# A helical minibinder against peptide deformylase

Our target is peptide deformylase, the enzyme that removes the formyl group from the first methionine of newly made bacterial proteins. The site we are looking at combines exposed loops, neighboring strands and part of a helix, with both hydrophobic and charged side chains on its surface.

The target sequence: MAQLNIRTEHDPALRKKSRPVTEITQRIRTLLDDMLETMRAADGVGLAAPQVGVLRRIVVIEVTPGEVLELINPKILAQSGEMTGLEGCLSVPGKQGVVKRPSFVRVEALDRNGVMQTYEGTELLARCLCHEIDHLDGILYTDKAEKIIYPDEDGEYSEDDET

The starting binder, 83 residues long: SANHTPEERADMRRQYDAYYAELLRKYQSLYDAEHARLRAEAEARGLTGEDERALRELREKQRRKARRLAFMMAPGLRYELEQ

The binder meets the target with two helices. Helix 1 lies against the target's Thr64, Pro65, Glu123 and Leu124. Helix 2 runs from the target's Asp43, past Leu124, to the strands carrying Leu86, Val98 and Ile149.

Every structure here is a computed model, and every binding outcome is a prediction drawn from the modeled interface, with nothing measured. Each trial makes one mutation in the best design so far, which we call the template.

## The end of helix 2 and the flanking loops

We begin with glutamate 80 to aspartate in the binder, which, compared with the starting design, produces tighter predicted binding. The mutation keeps the negative charge and shortens the side chain by one carbon. Neither version touches the target consistently in this comparison. The binder settles into a different position, and its Tyr79 loses contact with the target's Lys147, but none of this explains the gain. Asp80 goes into the template.

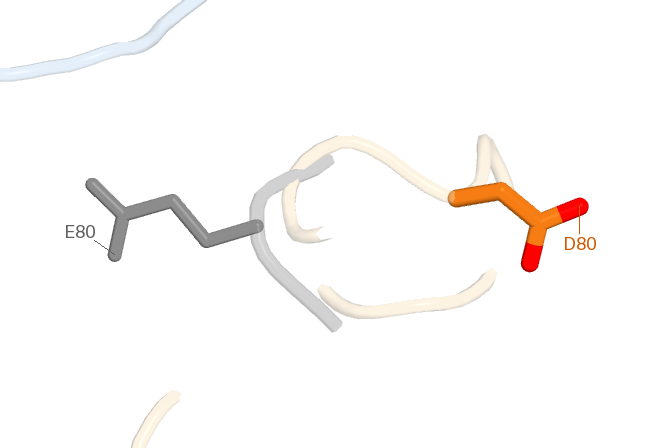
Glutamate 80 to aspartate, with the old binder laid onto the new pose, the old side chain gray and the new one orange; target residues, blue in these close-ups, are too distant to appear here. The close-ups each come from a single predicted structure, whose polar contacts are dashed; the text goes by what most predictions agree on, which may be fewer bonds.

Next comes leucine 30 to methionine, on helix 1, and predicted binding improves. Both side chains rest against the target's Thr64 and Pro65. Methionine is unbranched and more flexible, so it may fit the contour of that loop more closely. Elsewhere, the binder's Lys65 gives up a hydrogen bond to the target's Gly44 backbone, and its Leu69 loses touch with the target's Val45. We carry Met30 forward alongside Asp80.

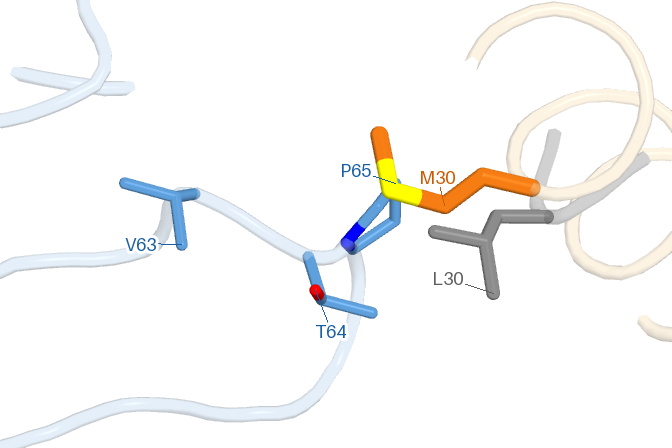
Leucine 30 to methionine, beside the target's Val63, Thr64 and Pro65.

What happens to predicted binding with arginine 68 to histidine is that it stays about where it was. The arginine, on helix 2, forms a salt bridge with the target's Asp43. Histidine, shorter and mostly neutral, loses that bridge and only grazes the target's Gln96 and Tyr157. This charge pair therefore seems dispensable, perhaps because the binder's Lys65 also pairs with Asp43. The template keeps its arginine.

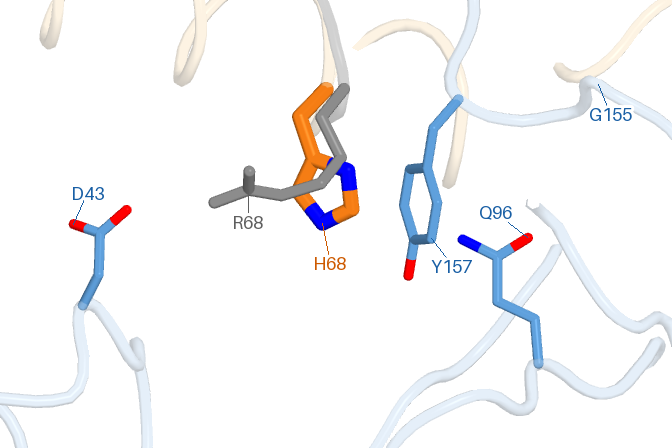
Arginine 68 to histidine, with the target's Asp43, Gln96, Gly155 and Tyr157.

After tyrosine 27 to valine, the predicted affinity for the target is much lower. The tyrosine extends from helix 1 to lie against the target's Leu124, and with valine the model no longer places the binder with confidence. Valine is hydrophobic, but it probably lacks the reach and broad face needed to cover that leucine. Tyr27 stays.

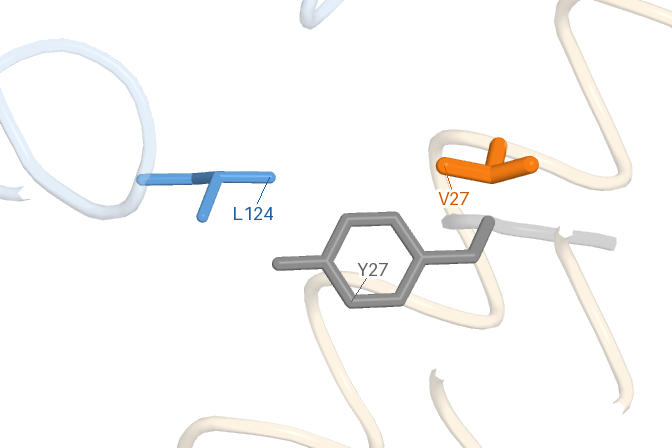
Tyrosine 27 to valine, near the target's Leu124.

For the glutamate 34 to glutamine variant, the computed verdict is a roughly equivalent binder. This helix 1 residue leans on the target's Pro65 before and after the mutation. Glutamine preserves the shape while removing the charge, and a proline ring offers no charged partner, so shape is plausibly what counts here. The template is unchanged.

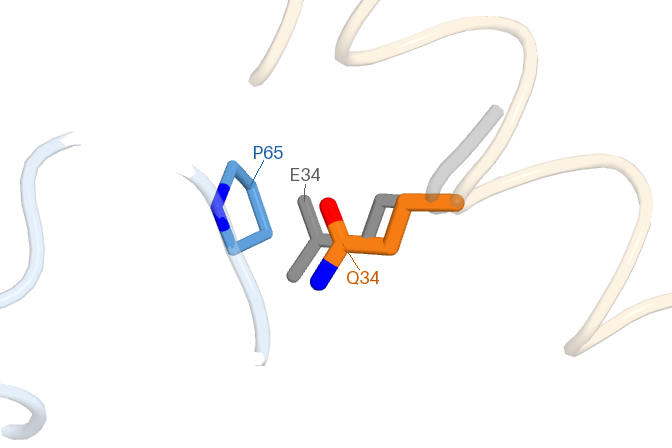
Glutamate 34 to glutamine, next to the target's Pro65.

Predicted affinity after glutamate 82 to aspartate is essentially unchanged. Position 82 lies at the far end of helix 2, and neither acid makes a lasting contact with the target. The same shortening that helped at position 80 does nothing evident here, and we keep Glu82.

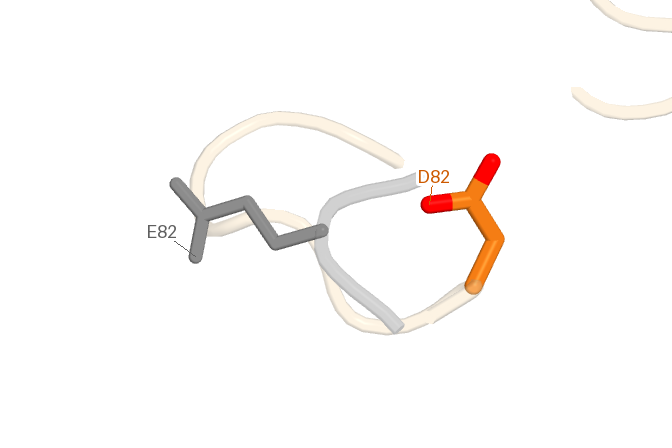
Glutamate 82 to aspartate, with the old binder laid onto the new pose and no target residue near enough to draw.

## Around the target's Leu124 and Asp43

Leucine 69 to isoleucine, when compared with the template, produces looser predicted binding. Both residues touch the target's Leu124 from helix 2, but with isoleucine the binder repositions, and its Lys65 regains the hydrogen bond to the target's Gly44 backbone. Isoleucine branches closer to the main chain than leucine does, which may spoil the fit. Notice that the extra hydrogen bond does not make up for the loss. Leu69 remains.

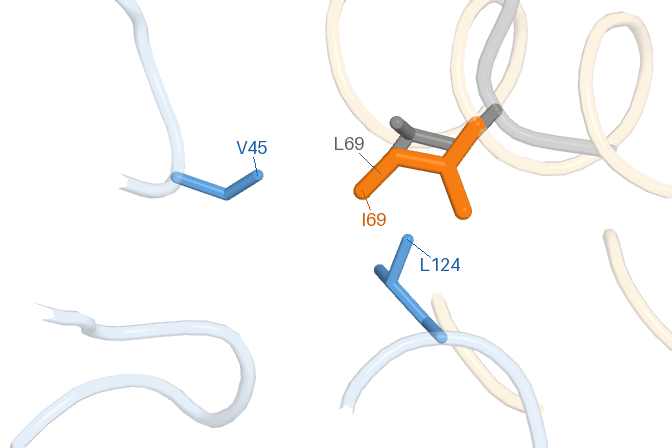
Leucine 69 to isoleucine, with the target's Val45 and Leu124.

We turn to methionine 73 to lysine, and predicted binding worsens sharply. The methionine, one helical turn beyond Leu69, nestles against the target's Met83, Glu123 and Leu124. With lysine, the model finds no reliable arrangement of the complex. Lysine has a similar length and could in principle pair with Glu123, but bringing a charge into this partly hydrophobic patch is probably too costly. We keep the methionine.

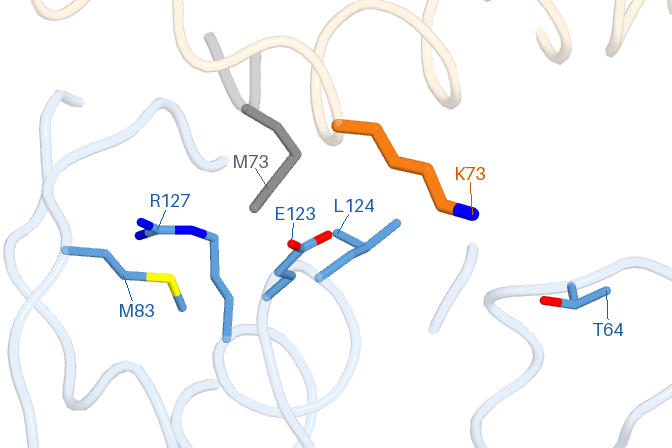
Methionine 73 to lysine, among the target's Thr64, Met83, Glu123, Leu124 and Arg127.

With methionine 73 to serine, predicted binding goes down steeply. Again the binder cannot be placed with any certainty. Serine carries no charge, but it is small and polar, and would leave the surface of the target's Met83 and Leu124 uncovered. Taken together, the two mutations suggest that this position needs both length and hydrophobic character. Met73 stays in the template.

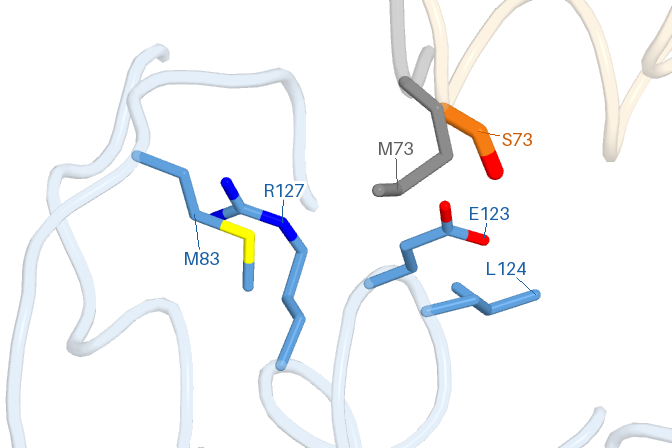
Methionine 73 to serine, with the target's Met83, Glu123, Leu124 and Arg127.

After lysine 65 to leucine, the modeled affinity is far lower. This helix 2 lysine engages the target's Asp43 closely, lying along it, forming a salt bridge with its side chain and hydrogen bonding to its backbone. Leucine can supply neither polar interaction, and the model loses confidence in where the binder sits. Comparing this with position 68, we can infer that Lys65 is the more important partner for Asp43, and it stays.

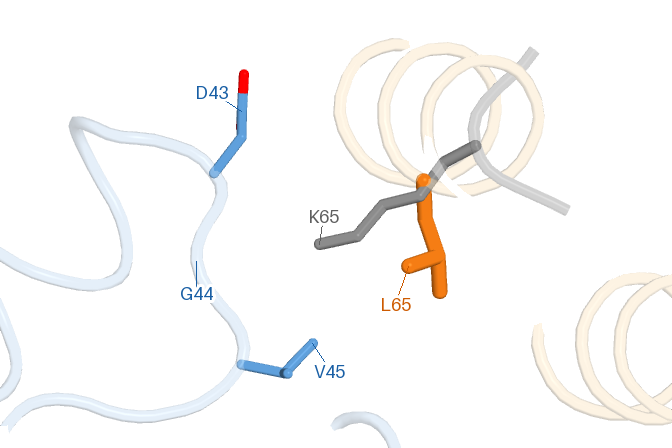
Lysine 65 to leucine, beside the target's Asp43, Gly44 and Val45.

## The strands and the target's tail

For the leucine 77 to arginine variant, the prediction is a binder about as good as the template. Neither side chain, late in helix 2, keeps up any contact with the target, which probably explains why such a large chemical change is tolerated. The hydrogen bond from the binder's Lys65 to the target's Gly44 backbone reappears, without evident benefit. We retain Leu77.

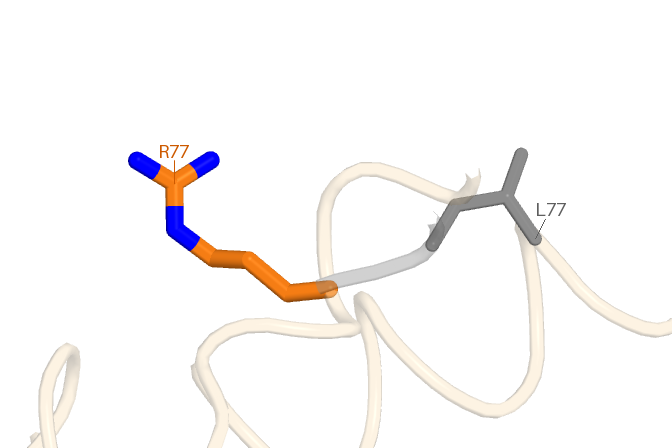
Leucine 77 to arginine, with the old binder laid onto the new pose and no target residue within drawing range.

Expected affinity after tyrosine 79 to phenylalanine is much the same. The tyrosine rests on the target's Ile149, whereas phenylalanine rests on Val98. The ring thus trades one hydrophobic strand residue for another, and the hydroxyl appears to add little in this template. Tyr79 is kept.

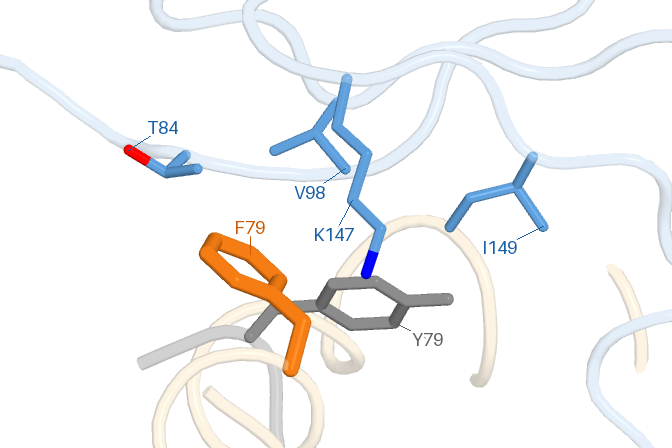
Tyrosine 79 to phenylalanine, facing the target's Thr84, Val98, Lys147 and Ile149.

Arginine 78 to tyrosine, set against the template, produces about equivalent predicted binding. The arginine only brushes Glu159 and Asp160 in the target's acidic C-terminal tail. Tyrosine instead lies against the target's Ile149 and Tyr157, and the binder's placement changes. New contacts do not guarantee a gain, and the template keeps Arg78.

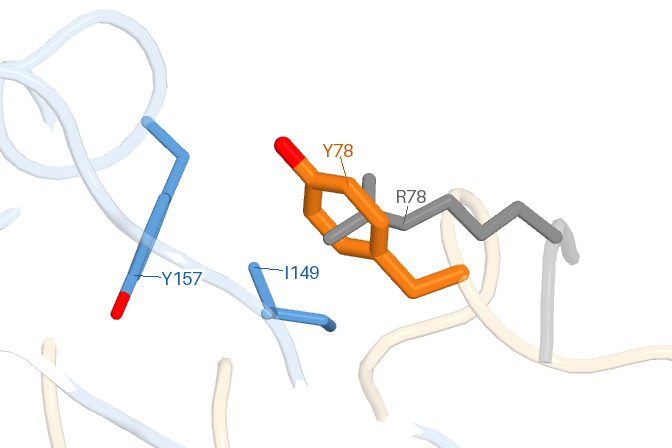
Arginine 78 to tyrosine, with the old binder laid onto the new pose, near the target's Ile149 and Tyr157.

Now consider phenylalanine 71 to aspartate, where predicted binding worsens greatly. The phenylalanine, on helix 2, contacts the target's Leu86 and Tyr157. Aspartate keeps only the Leu86 contact, and the binder moves. Its Met72 comes away from Leu86 toward Leu124, losing a backbone-to-backbone hydrogen bond with Leu86. The binder's Lys65 and Arg68 gain hydrogen bonds to the backbone of the target's Asp43 loop, although Lys65 no longer lies along Asp43. A small, charged side chain is probably a poor cover for Leu86, and Phe71 stays.

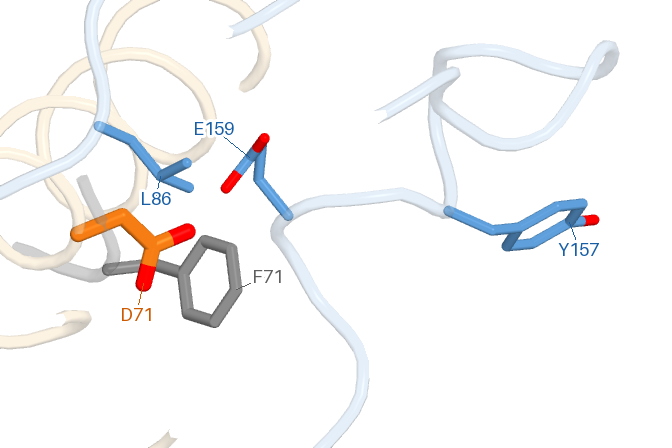
Phenylalanine 71 to aspartate, with the target's Leu86, Tyr157 and Glu159.

With phenylalanine 71 to leucine, predicted binding goes down by a wide margin. Leucine scarcely reaches the target's Leu86, the Tyr157 contact disappears, and the binder again changes position. Since leucine is hydrophobic, charge cannot be the whole story at this site. Both mutations remove a large, flat ring, and that is likely what the position needs. We keep Phe71.

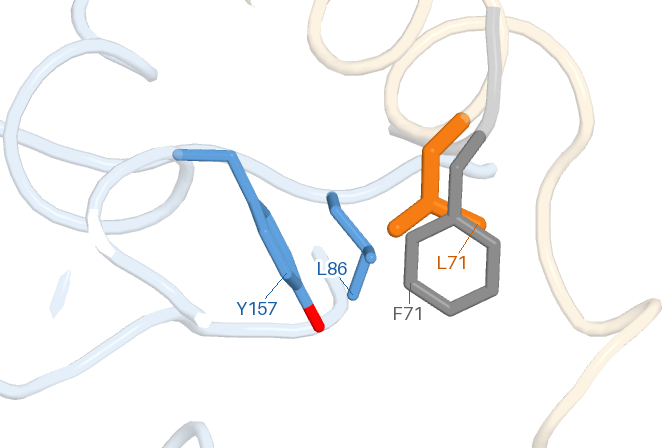
Phenylalanine 71 to leucine, beside the target's Leu86 and Tyr157.

After proline 75 to tyrosine, the predicted affinity is higher. The proline, on helix 2, sits against the target's Gly85 and Leu86. Tyrosine keeps the Leu86 contact, extends to Val98 and hydrogen bonds to Lys147. As the binder resettles, its Tyr79 leaves the target's Ile149 for Glu146 and Lys147, forming a hydrogen bond with Glu146. A ring with a polar tip seems well suited to this mixed surface, though the rearrangement may contribute too. Tyr75 joins the template.

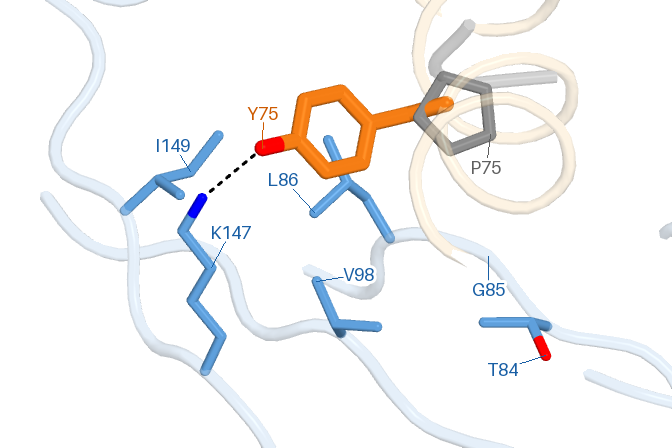
Proline 75 to tyrosine, with the target's Thr84, Gly85, Leu86, Val98, Lys147 and Ile149.

## The interface as a whole

The best design combines leucine 30 to methionine, proline 75 to tyrosine and glutamate 80 to aspartate. It is predicted to bind far better than the starting design, and its interface is modeled with confidence. In this complex Asp80 does reach the target, with a hydrogen bond to Thr84 and a salt bridge to Lys100, although neither was evident when the mutation first came in.

The final sequence: SANHTPEERADMRRQYDAYYAELLRKYQSMYDAEHARLRAEAEARGLTGEDERALRELREKQRRKARRLAFMMAYGLRYDLEQ

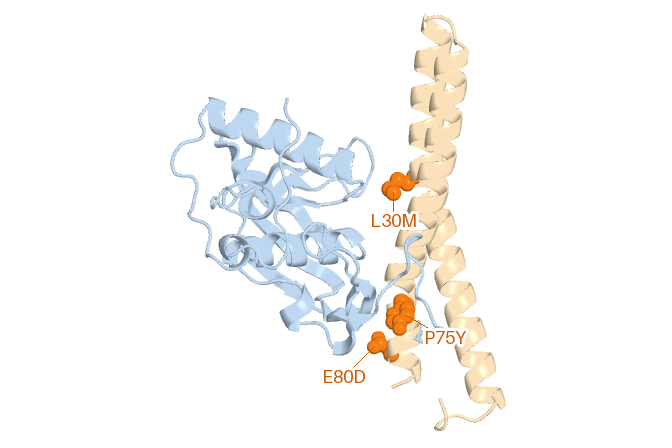
The whole final complex, with the target pale blue, the binder pale orange and the side chains that differ from the start as orange spheres.

So what does this target want from a binder? Around its Leu124, the predictions favor well-fitted hydrophobic cover: a large aromatic at binder position 27, leucine at 69 and methionine at 73. At the target's Asp43, they favor lysine at binder position 65, while the charge at 68 appears optional. Against its Thr64 and Pro65, they prefer methionine to leucine at 30.

On the target's strands, the predictions favor phenylalanine at binder position 71 over Leu86, with Met72 hydrogen bonding to that residue's backbone. They also favor tyrosine at 75, reaching Val98 and Lys147, and aspartate at 80. Binder positions 34, 77, 78, 79 and 82 tolerate the substitutions tried. What the predictions tell us to avoid is shrinking the rings at 27 and 71, putting a charged or small polar residue at 73, moving the branch point at 69, or replacing the charge at 65 with a hydrophobic side chain.